Fitting an antibody to the ThiS protein of Filimonas

This site on the thiamine biosynthesis protein ThiS mixes greasy side chains, histidines, positive charges and exposed backbone across loops and short stretches of helix. A binder has to cover the nonpolar parts while supplying partners for the polar groups it takes away from water. All structures and binding outcomes here are predictions from modelled complexes, with nothing measured.

The target sequence is: MQVQINHQSFSLPEGQPASVTQLLQQAGFTGQTGIALAVNNKVVPRHLWPFHLLQQGDSITLISATQGG

The starting antibody Fv is: VH: EVQLVESGGDLVKPGGSLKLSCAASGFTFSDYFMSWVRQTPDKRLEWVATITNGEGRSYYPDTVKGRFTISRDNAKNTLYLQMSSLKSEDTAMYYCTRWFPIYADEEDLNAYWGQGTSVTVSS VL: NIMMTQSPSSLAVSAGEKVTMNCKSSQSVYFKEDEIDYLAWYQQKPGQSPKLLIYWASNRESGVPDRFTGSGSGTDFTLTISSVQTEDLAVYYCHQDLSPSEVTFGGGTKLEIK

The two are predicted to dock like this:
Amino acid sequence: MQVQINHQSFSLPEGQPASVTQLLQQAGFTGQTGIALAVNNKVVPRHLWPFHLLQQGDSITLISATQGG
Amino acid sequence: EVQLVESGGDLVKPGGSLKLSCAASGFTFSDYFMSWVRQTPDKRLEWVATITNGEGRSYYPDTVKGRFTISRDNAKNTLYLQMSSLKSEDTAMYYCTRWFPIYADEEDLNAYWGQGTSVTVSS
Amino acid sequence: NIMMTQSPSSLAVSAGEKVTMNCKSSQSVYFKEDEIDYLAWYQQKPGQSPKLLIYWASNRESGVPDRFTGSGSGTDFTLTISSVQTEDLAVYYCHQDLSPSEVTFGGGTKLEIK
Repeated sequence: MQVQINHQSFSLPEGQPASVTQLLQQAGFTGQTGIALAVNNKVVPRHLWPFHLLQQGDSITLISATQGG
Repeated sequence: EVQLVESGGDLVKPGGSLKLSCAASGFTFSDYFMSWVRQTPDKRLEWVATITNGEGRSYYPDTVKGRFTISRDNAKNTLYLQMSSLKSEDTAMYYCTRWFPIYADEEDLNAYWGQGTSVTVSS
Repeated sequence: NIMMTQSPSSLAVSAGEKVTMNCKSSQSVYFKEDEIDYLAWYQQKPGQSPKLLIYWASNRESGVPDRFTGSGSGTDFTLTISSVQTEDLAVYYCHQDLSPSEVTFGGGTKLEIK
């Protein structure tokens, strides 16, 4: 399955659909705080990341919480 | 405008089976988590099942797990609830709901409920 | 499981009076990384489906009058109607949806207008 992360192609293993959490684990973003995520320009709240299933061709945008104190 | 229309409710005997349908319109159906919620005669609300976006994973409370199956047909914009081994305690109004928005847009955060379809399980 | 307890189970007031009703969860419904309490209030008028009134503890749904105010955090939540109108006759339910795998409702508070 192919998705885009910030306009760059990323491959997920074939088989069962992957959640946002699984995508972030495979892309090396696990454990990070201050990151927001949108799928097809719609933000997915963090409490739903383990449940939201990615589909072929989804466009993921990672948004950093910048400008801390 | 978002619309959810349930159908398939009926009078059934204990141990029987029934399949409910919910026709959805006014939104991109496959993008949303969908749920069934029932209201028993004493007016209590009980969550019955959730299916995630896409071709979906399903979740159930222990009270119906193993007896009920939620499913969706995204090509037909239709949500289903297959019920089996029905008990008198399953007597309720069954609502189709759009529960869990996949994003933080205020319009997309709305939970919508259908008008319900009535299921009576009685001898 | 997260149990939701509402009080009182019913009350009757005159139009124009202030009404407060409470919802308590057995566990926190706050999700730290979202900074959101996943607590909602629904209004169900006689013969109608429930309608969303308040989401994320304190946010009014579009079209909901200002007289409805949600407050509280963590495990203790309050719905306040500052000046009750005759059309507010309904049962009010609190609801938590912290996880799509466990969704629970309170038992409801029935509001009657004298």

Binder residues carry H: for the heavy chain or L: for the light chain, numbered sequentially along each. Residues without a prefix belong to the target, so H47 is a target histidine. At the start, CDR-H1 and CDR-H2 meet F51, H52 and L53, CDR-H3 runs along K42 to V44, and the light chain covers P45 to L48 and reaches F51. Each variant is compared with the parent sequence, the best design up to that point.

Should we expect L:F31T to boost binding? No, a decline is predicted. In CDR-L1, L:F31 rests against R46 and H47, whereas threonine makes no lasting contact. A broad aromatic ring suits the flat groups of arginine and histidine, and the small threonine is probably too short to substitute.

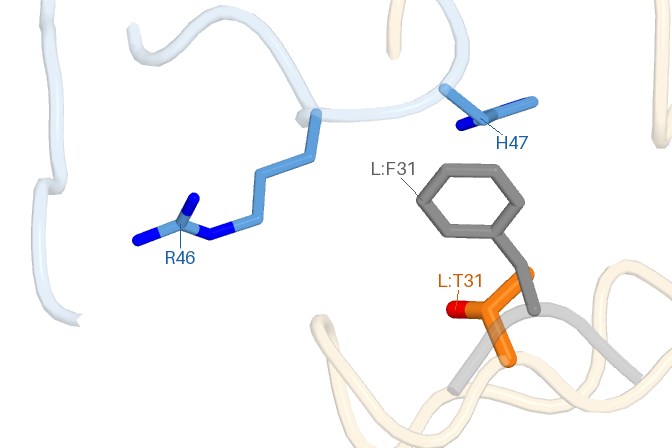
L:F31T beside R46 and H47, with the old side chain gray, the new one orange and target residues blue. Only one of the repeated predictions is pictured each time, with dashes for its possible hydrogen bonds; the text goes by what most predictions agree on, which may be fewer bonds.

What is the predicted outcome of H:T52S? No meaningful shift. This CDR-H2 threonine presses on F51, while serine, a methyl group smaller, only grazes F51 and L53. Neighbouring H:N53 gains contact with L53, which may offset the loss. The parent keeps threonine.

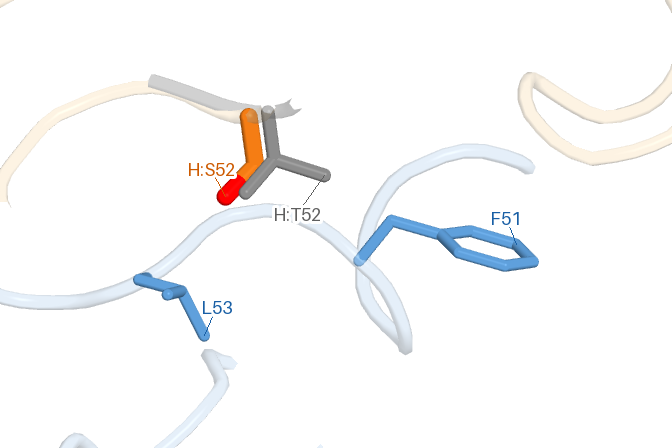
H:T52S with target residues F51 and L53.

Does L:Y38S make the antibody bind better? No, it is predicted to bind worse. The CDR-L1 tyrosine both lies against H47 and hydrogen-bonds to it, and serine does neither. The backbone bonds from L:L98 to H47 and from H:A104 to V43 also disappear. New contacts, from H:N53 to H52 and L53 and from L:D34 to H47, evidently fail to compensate. A hydroxyl seems to need the ring's reach to be useful here.

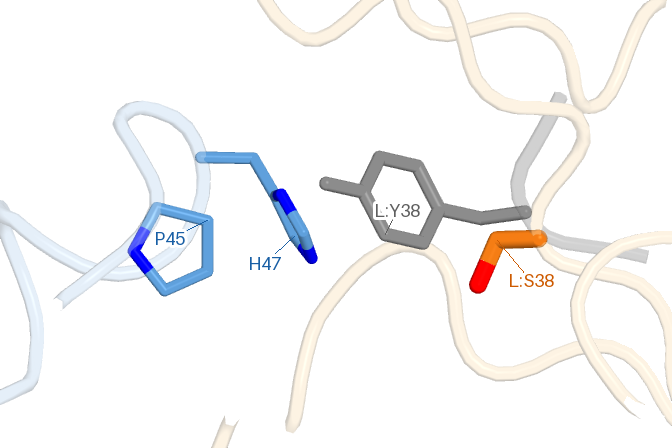
L:Y38S with target residues P45 and H47.

Is H:Y32E/H:N53A/H:I102D/L:S99V likely to strengthen binding? No, expect a steep decline. H:E32 in CDR-H1 forms a salt bridge with K42, which tyrosine only brushed, and L:V99 in CDR-L3 makes firmer contact with F51. However, H:A53 gives up the asparagine's packing on H52 and its hydrogen bond to the L53 backbone. In CDR-H3, H:D102 loses the isoleucine's contact with H52 and its backbone bond to V44, and merely skims K42.

Nearby, H:Y103 leaves K42, H:A104 loses its bond to V43, and positive H:R98 ends up close to positive K42. No single replacement can be blamed, but a new salt bridge does not rescue a variant with this much disruption.

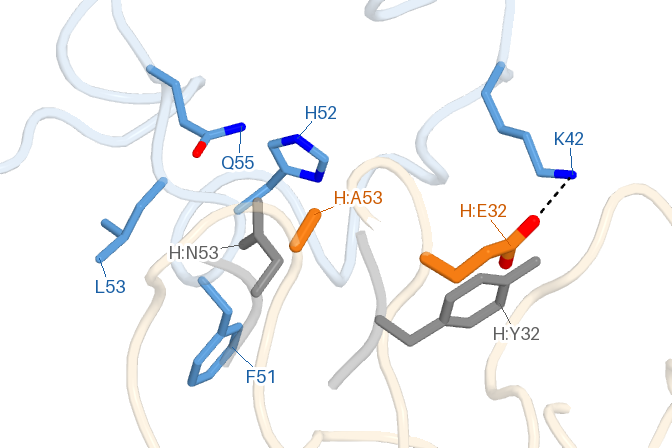
H:N53A and H:Y32E with target residues K42, F51, H52, L53 and Q55.

How does H:Y32Q fare? Predicted binding hardly moves. Glutamine drops the tyrosine's faint contact with K42, and the backbone bond between H:A104 and V43 is lost too. The ring appears dispensable, so its removal alone is unlikely to explain the preceding decline. The parent is unchanged.

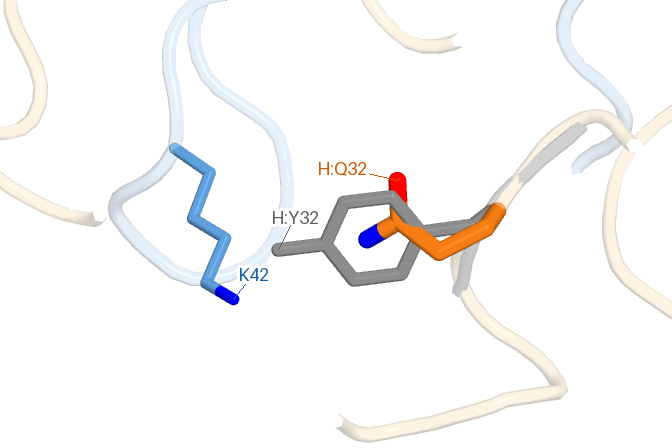
H:Y32Q with target residue K42.

Does H:E106D help the antibody bind? Yes, predicted binding goes up, and this variant becomes the parent sequence. Neither residue at this CDR-H3 position holds a steady contact with the target, so the contacts do not explain the gain. A shorter side chain with the same charge might influence the loop's shape, but that is conjecture.

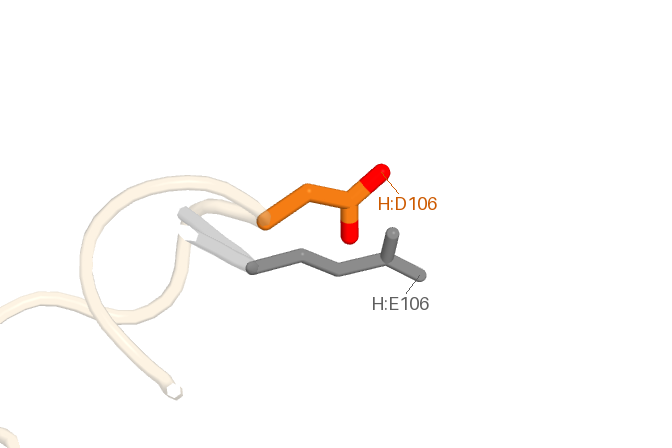
H:E106D, with no target residue close enough to be drawn.

Should we expect a boost from H:D31H? No, a large decline is predicted. The CDR-H1 aspartate only just reaches Q55, and histidine has no stable contact. So small a difference does not account for the result. Losing a negative charge or adding bulk at the rim could matter, but this variant cannot separate them.

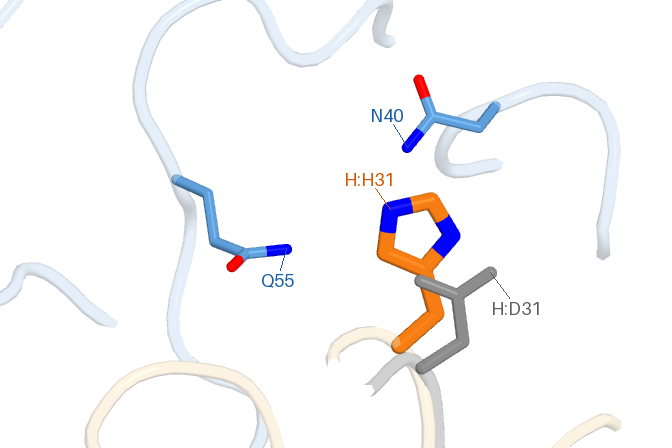
H:D31H with target residues N40 and Q55.

What is the computed effect of L:E33D? No meaningful shift. Both acidic residues at this CDR-L1 position lie against R46, suggesting that either length serves beside the positive arginine. The parent retains glutamate.

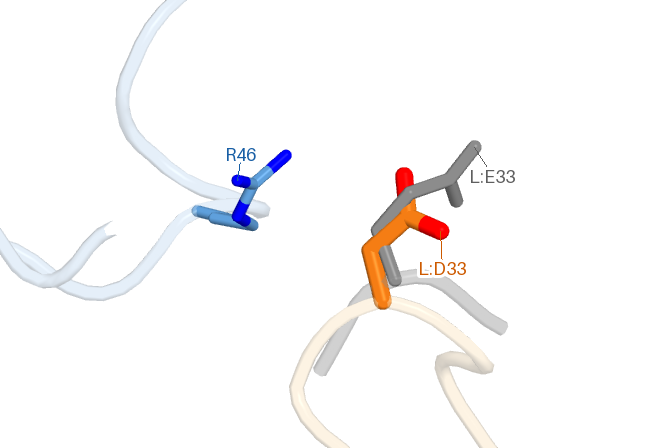
L:E33D with target residue R46.

Does L:S101T improve binding? No, predicted binding stays about the same. The added methyl group turns a glancing CDR-L3 contact with F51 into real packing. That ring is already attended by H:F33, H:T52, H:Y59 and L:P100, so further coverage may be worth little. Serine stays.

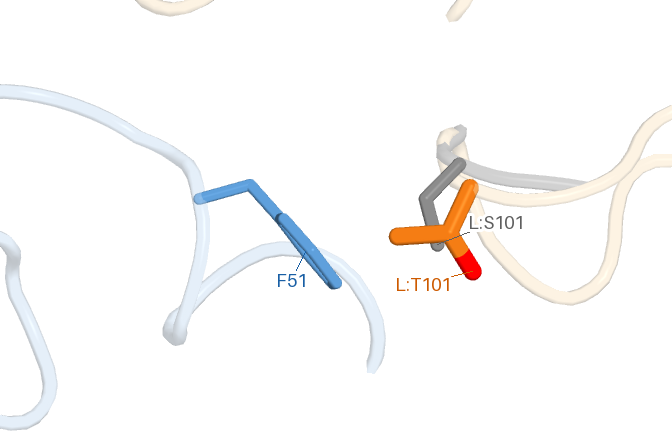
L:S101T with target residue F51.

Is H:P101L likely to boost binding? No, expect no change. Proline in CDR-H3 lightly touches P45 and L48, and leucine is just as loosely placed against V43 and P45. The loop seems to tolerate losing proline's rigidity, but the new side chain finds no snug fit and is not kept.

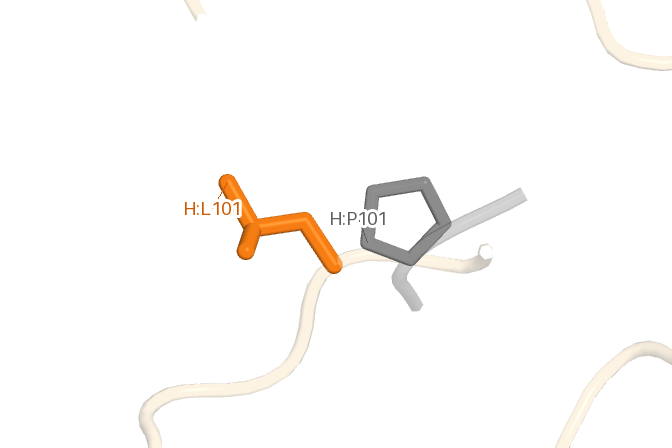
H:P101L, with no target residue close enough to be drawn.

What is the predicted outcome of H:Y59A/H:A104R/L:D34Y/L:L98Y? A large reduction. The variant cannot be placed reliably on the target, so only the old contacts can guide us. H:Y59 in CDR-H2 covers F51, H:A104 packs against V43 and bonds to its backbone, and L:L98 in CDR-L3 bonds through its own backbone to H47. In CDR-L1, L:D34 lies against R46 and hydrogen-bonds to the backbone of R46 and H47.

A compact carboxylate suits backbone NH groups in a way tyrosine would struggle to copy. Alanine would also uncover F51, and arginine would add positive charge near a basic stretch. Any of these could contribute, and none is tested alone.

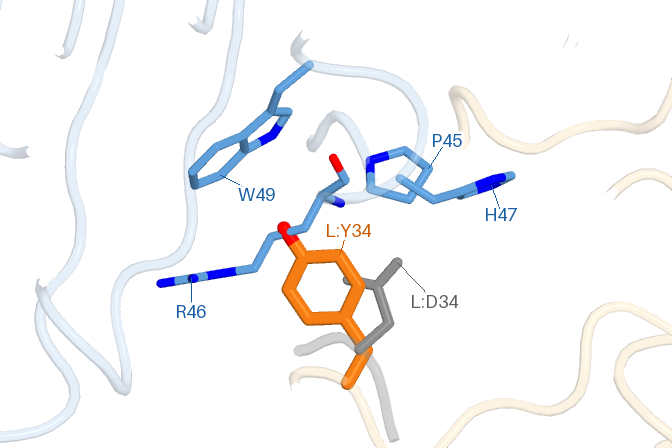
L:D34Y, with the variant laid onto the earlier design's pose, beside P45, R46, H47 and W49.

Does L:E61A make the antibody bind better? Yes, predicted binding rises, and the replacement joins H:E106D in the parent sequence. This CDR-L2 position has no persistent target contact with either side chain. Elsewhere, H:R57 gains a hydrogen bond to Q22, while H:D105 settles against K42 and bonds to the V43 backbone. The benefit is presumably indirect, though how removing this charge brings it about is unclear.

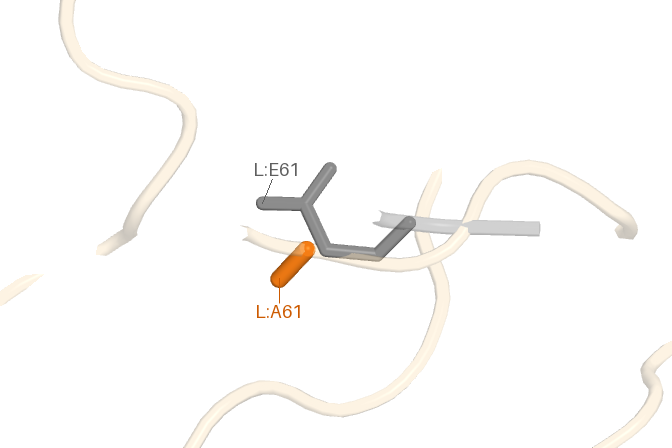
L:E61A, with no target residue close enough to be drawn.

Should we expect H:N53D to strengthen binding? No, expect a sharp decline, with no reliable bound arrangement. In the parent, this CDR-H2 asparagine packs against H52 and L53 and hydrogen-bonds to H52 and the L53 backbone. Aspartate has almost the same shape, but is charged and lacks the amide's ability to donate hydrogen bonds. The position probably needs that neutral donor, which the earlier variant containing H:N53A also lacked.

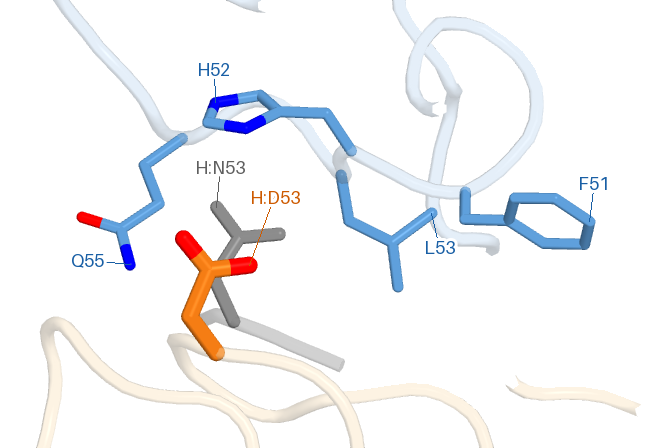
H:N53D with target residues F51, H52, L53 and Q55.

What comes of H:P101F/H:I102T/H:A104F/L:E33D? A predicted improvement, and all four replacements enter the parent sequence. H:F104 keeps the backbone bond and packing at V43 and extends onto P45, a nonpolar surface well suited to a ring. H:F101 brushes P45 as well as L48. H:T102 trades isoleucine's packing on L48 for light touches on V43, V44, P45, L48 and H52. L:D33 stays against R46, and the bond from H:R57 to Q22 is lost.

Wider coverage of P45 is a plausible reason, but the credit belongs to the combination. L:E33D alone made little difference in an earlier parent.

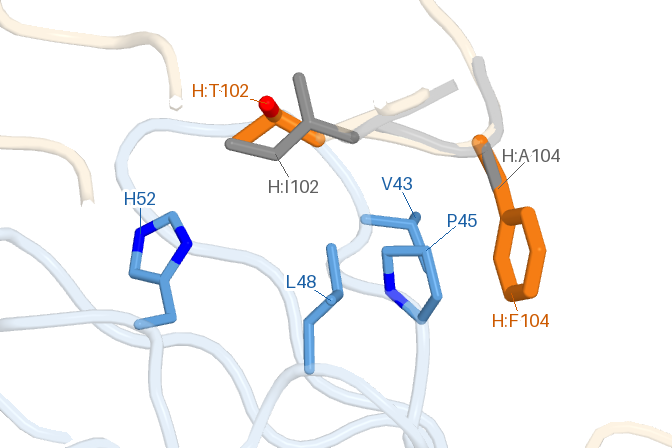
H:I102T and H:A104F with target residues V43, P45, L48 and H52.

Does H:F104L make binding stronger? No, it is predicted to stay about the same. Leucine preserves the backbone bond to V43 and the packing on V43 and P45, so aromaticity appears unnecessary here. The parent keeps phenylalanine.

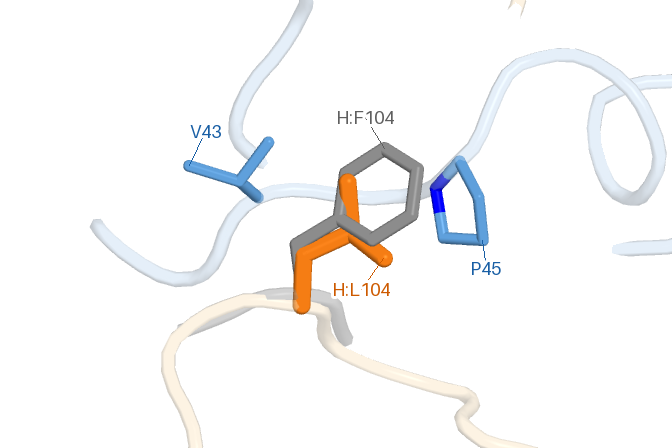
H:F104L with target residues V43 and P45.

The best design overall carries H:P101F/H:I102T/H:A104F/H:E106D/L:E33D/L:E61A. It is predicted to bind far better than the starting antibody, with a confidently modelled interface.

Its sequence is: VH: EVQLVESGGDLVKPGGSLKLSCAASGFTFSDYFMSWVRQTPDKRLEWVATITNGEGRSYYPDTVKGRFTISRDNAKNTLYLQMSSLKSEDTAMYYCTRWFFTYFDDEDLNAYWGQGTSVTVSS VL: NIMMTQSPSSLAVSAGEKVTMNCKSSQSVYFKDDEIDYLAWYQQKPGQSPKLLIYWASNRASGVPDRFTGSGSGTDFTLTISSVQTEDLAVYYCHQDLSPSEVTFGGGTKLEIK

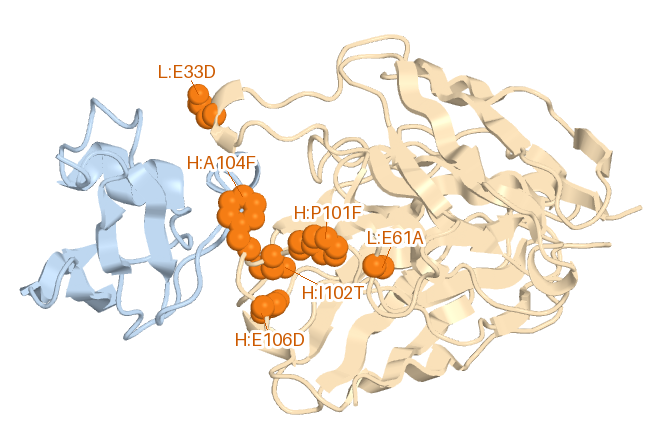
The whole final complex, with the target pale blue, the binder pale orange and side chains that differ from the start as orange spheres.

For this target, the predictions favor aromatic side chains at L:F31 and L:Y38 around R46 and H47, and a neutral amide at H:N53 beside H52 and L53. They also favor keeping H:D31, for reasons the contacts leave open. In the best model, L:D34 bonds to the backbone of R46 and H47, while H:F33, H:Y59 and L:P100 cover F51, although their individual worth is untested.

Along K42 to P45, the favored arrangement has H:Y103 and H:D105 against K42, backbone pairing with V43, and a sizeable nonpolar residue at H:104, either phenylalanine or leucine. Positions without direct contact also count, with aspartate preferred to glutamate at H:106 and alanine preferred to it at L:61.

The predictions argue against shrinking the light-chain rings to small polar residues, putting aspartate at H:53 or histidine at H:31, and altering several established contacts for the sake of a new one. Extra packing on F51 from L:101 offers little by itself.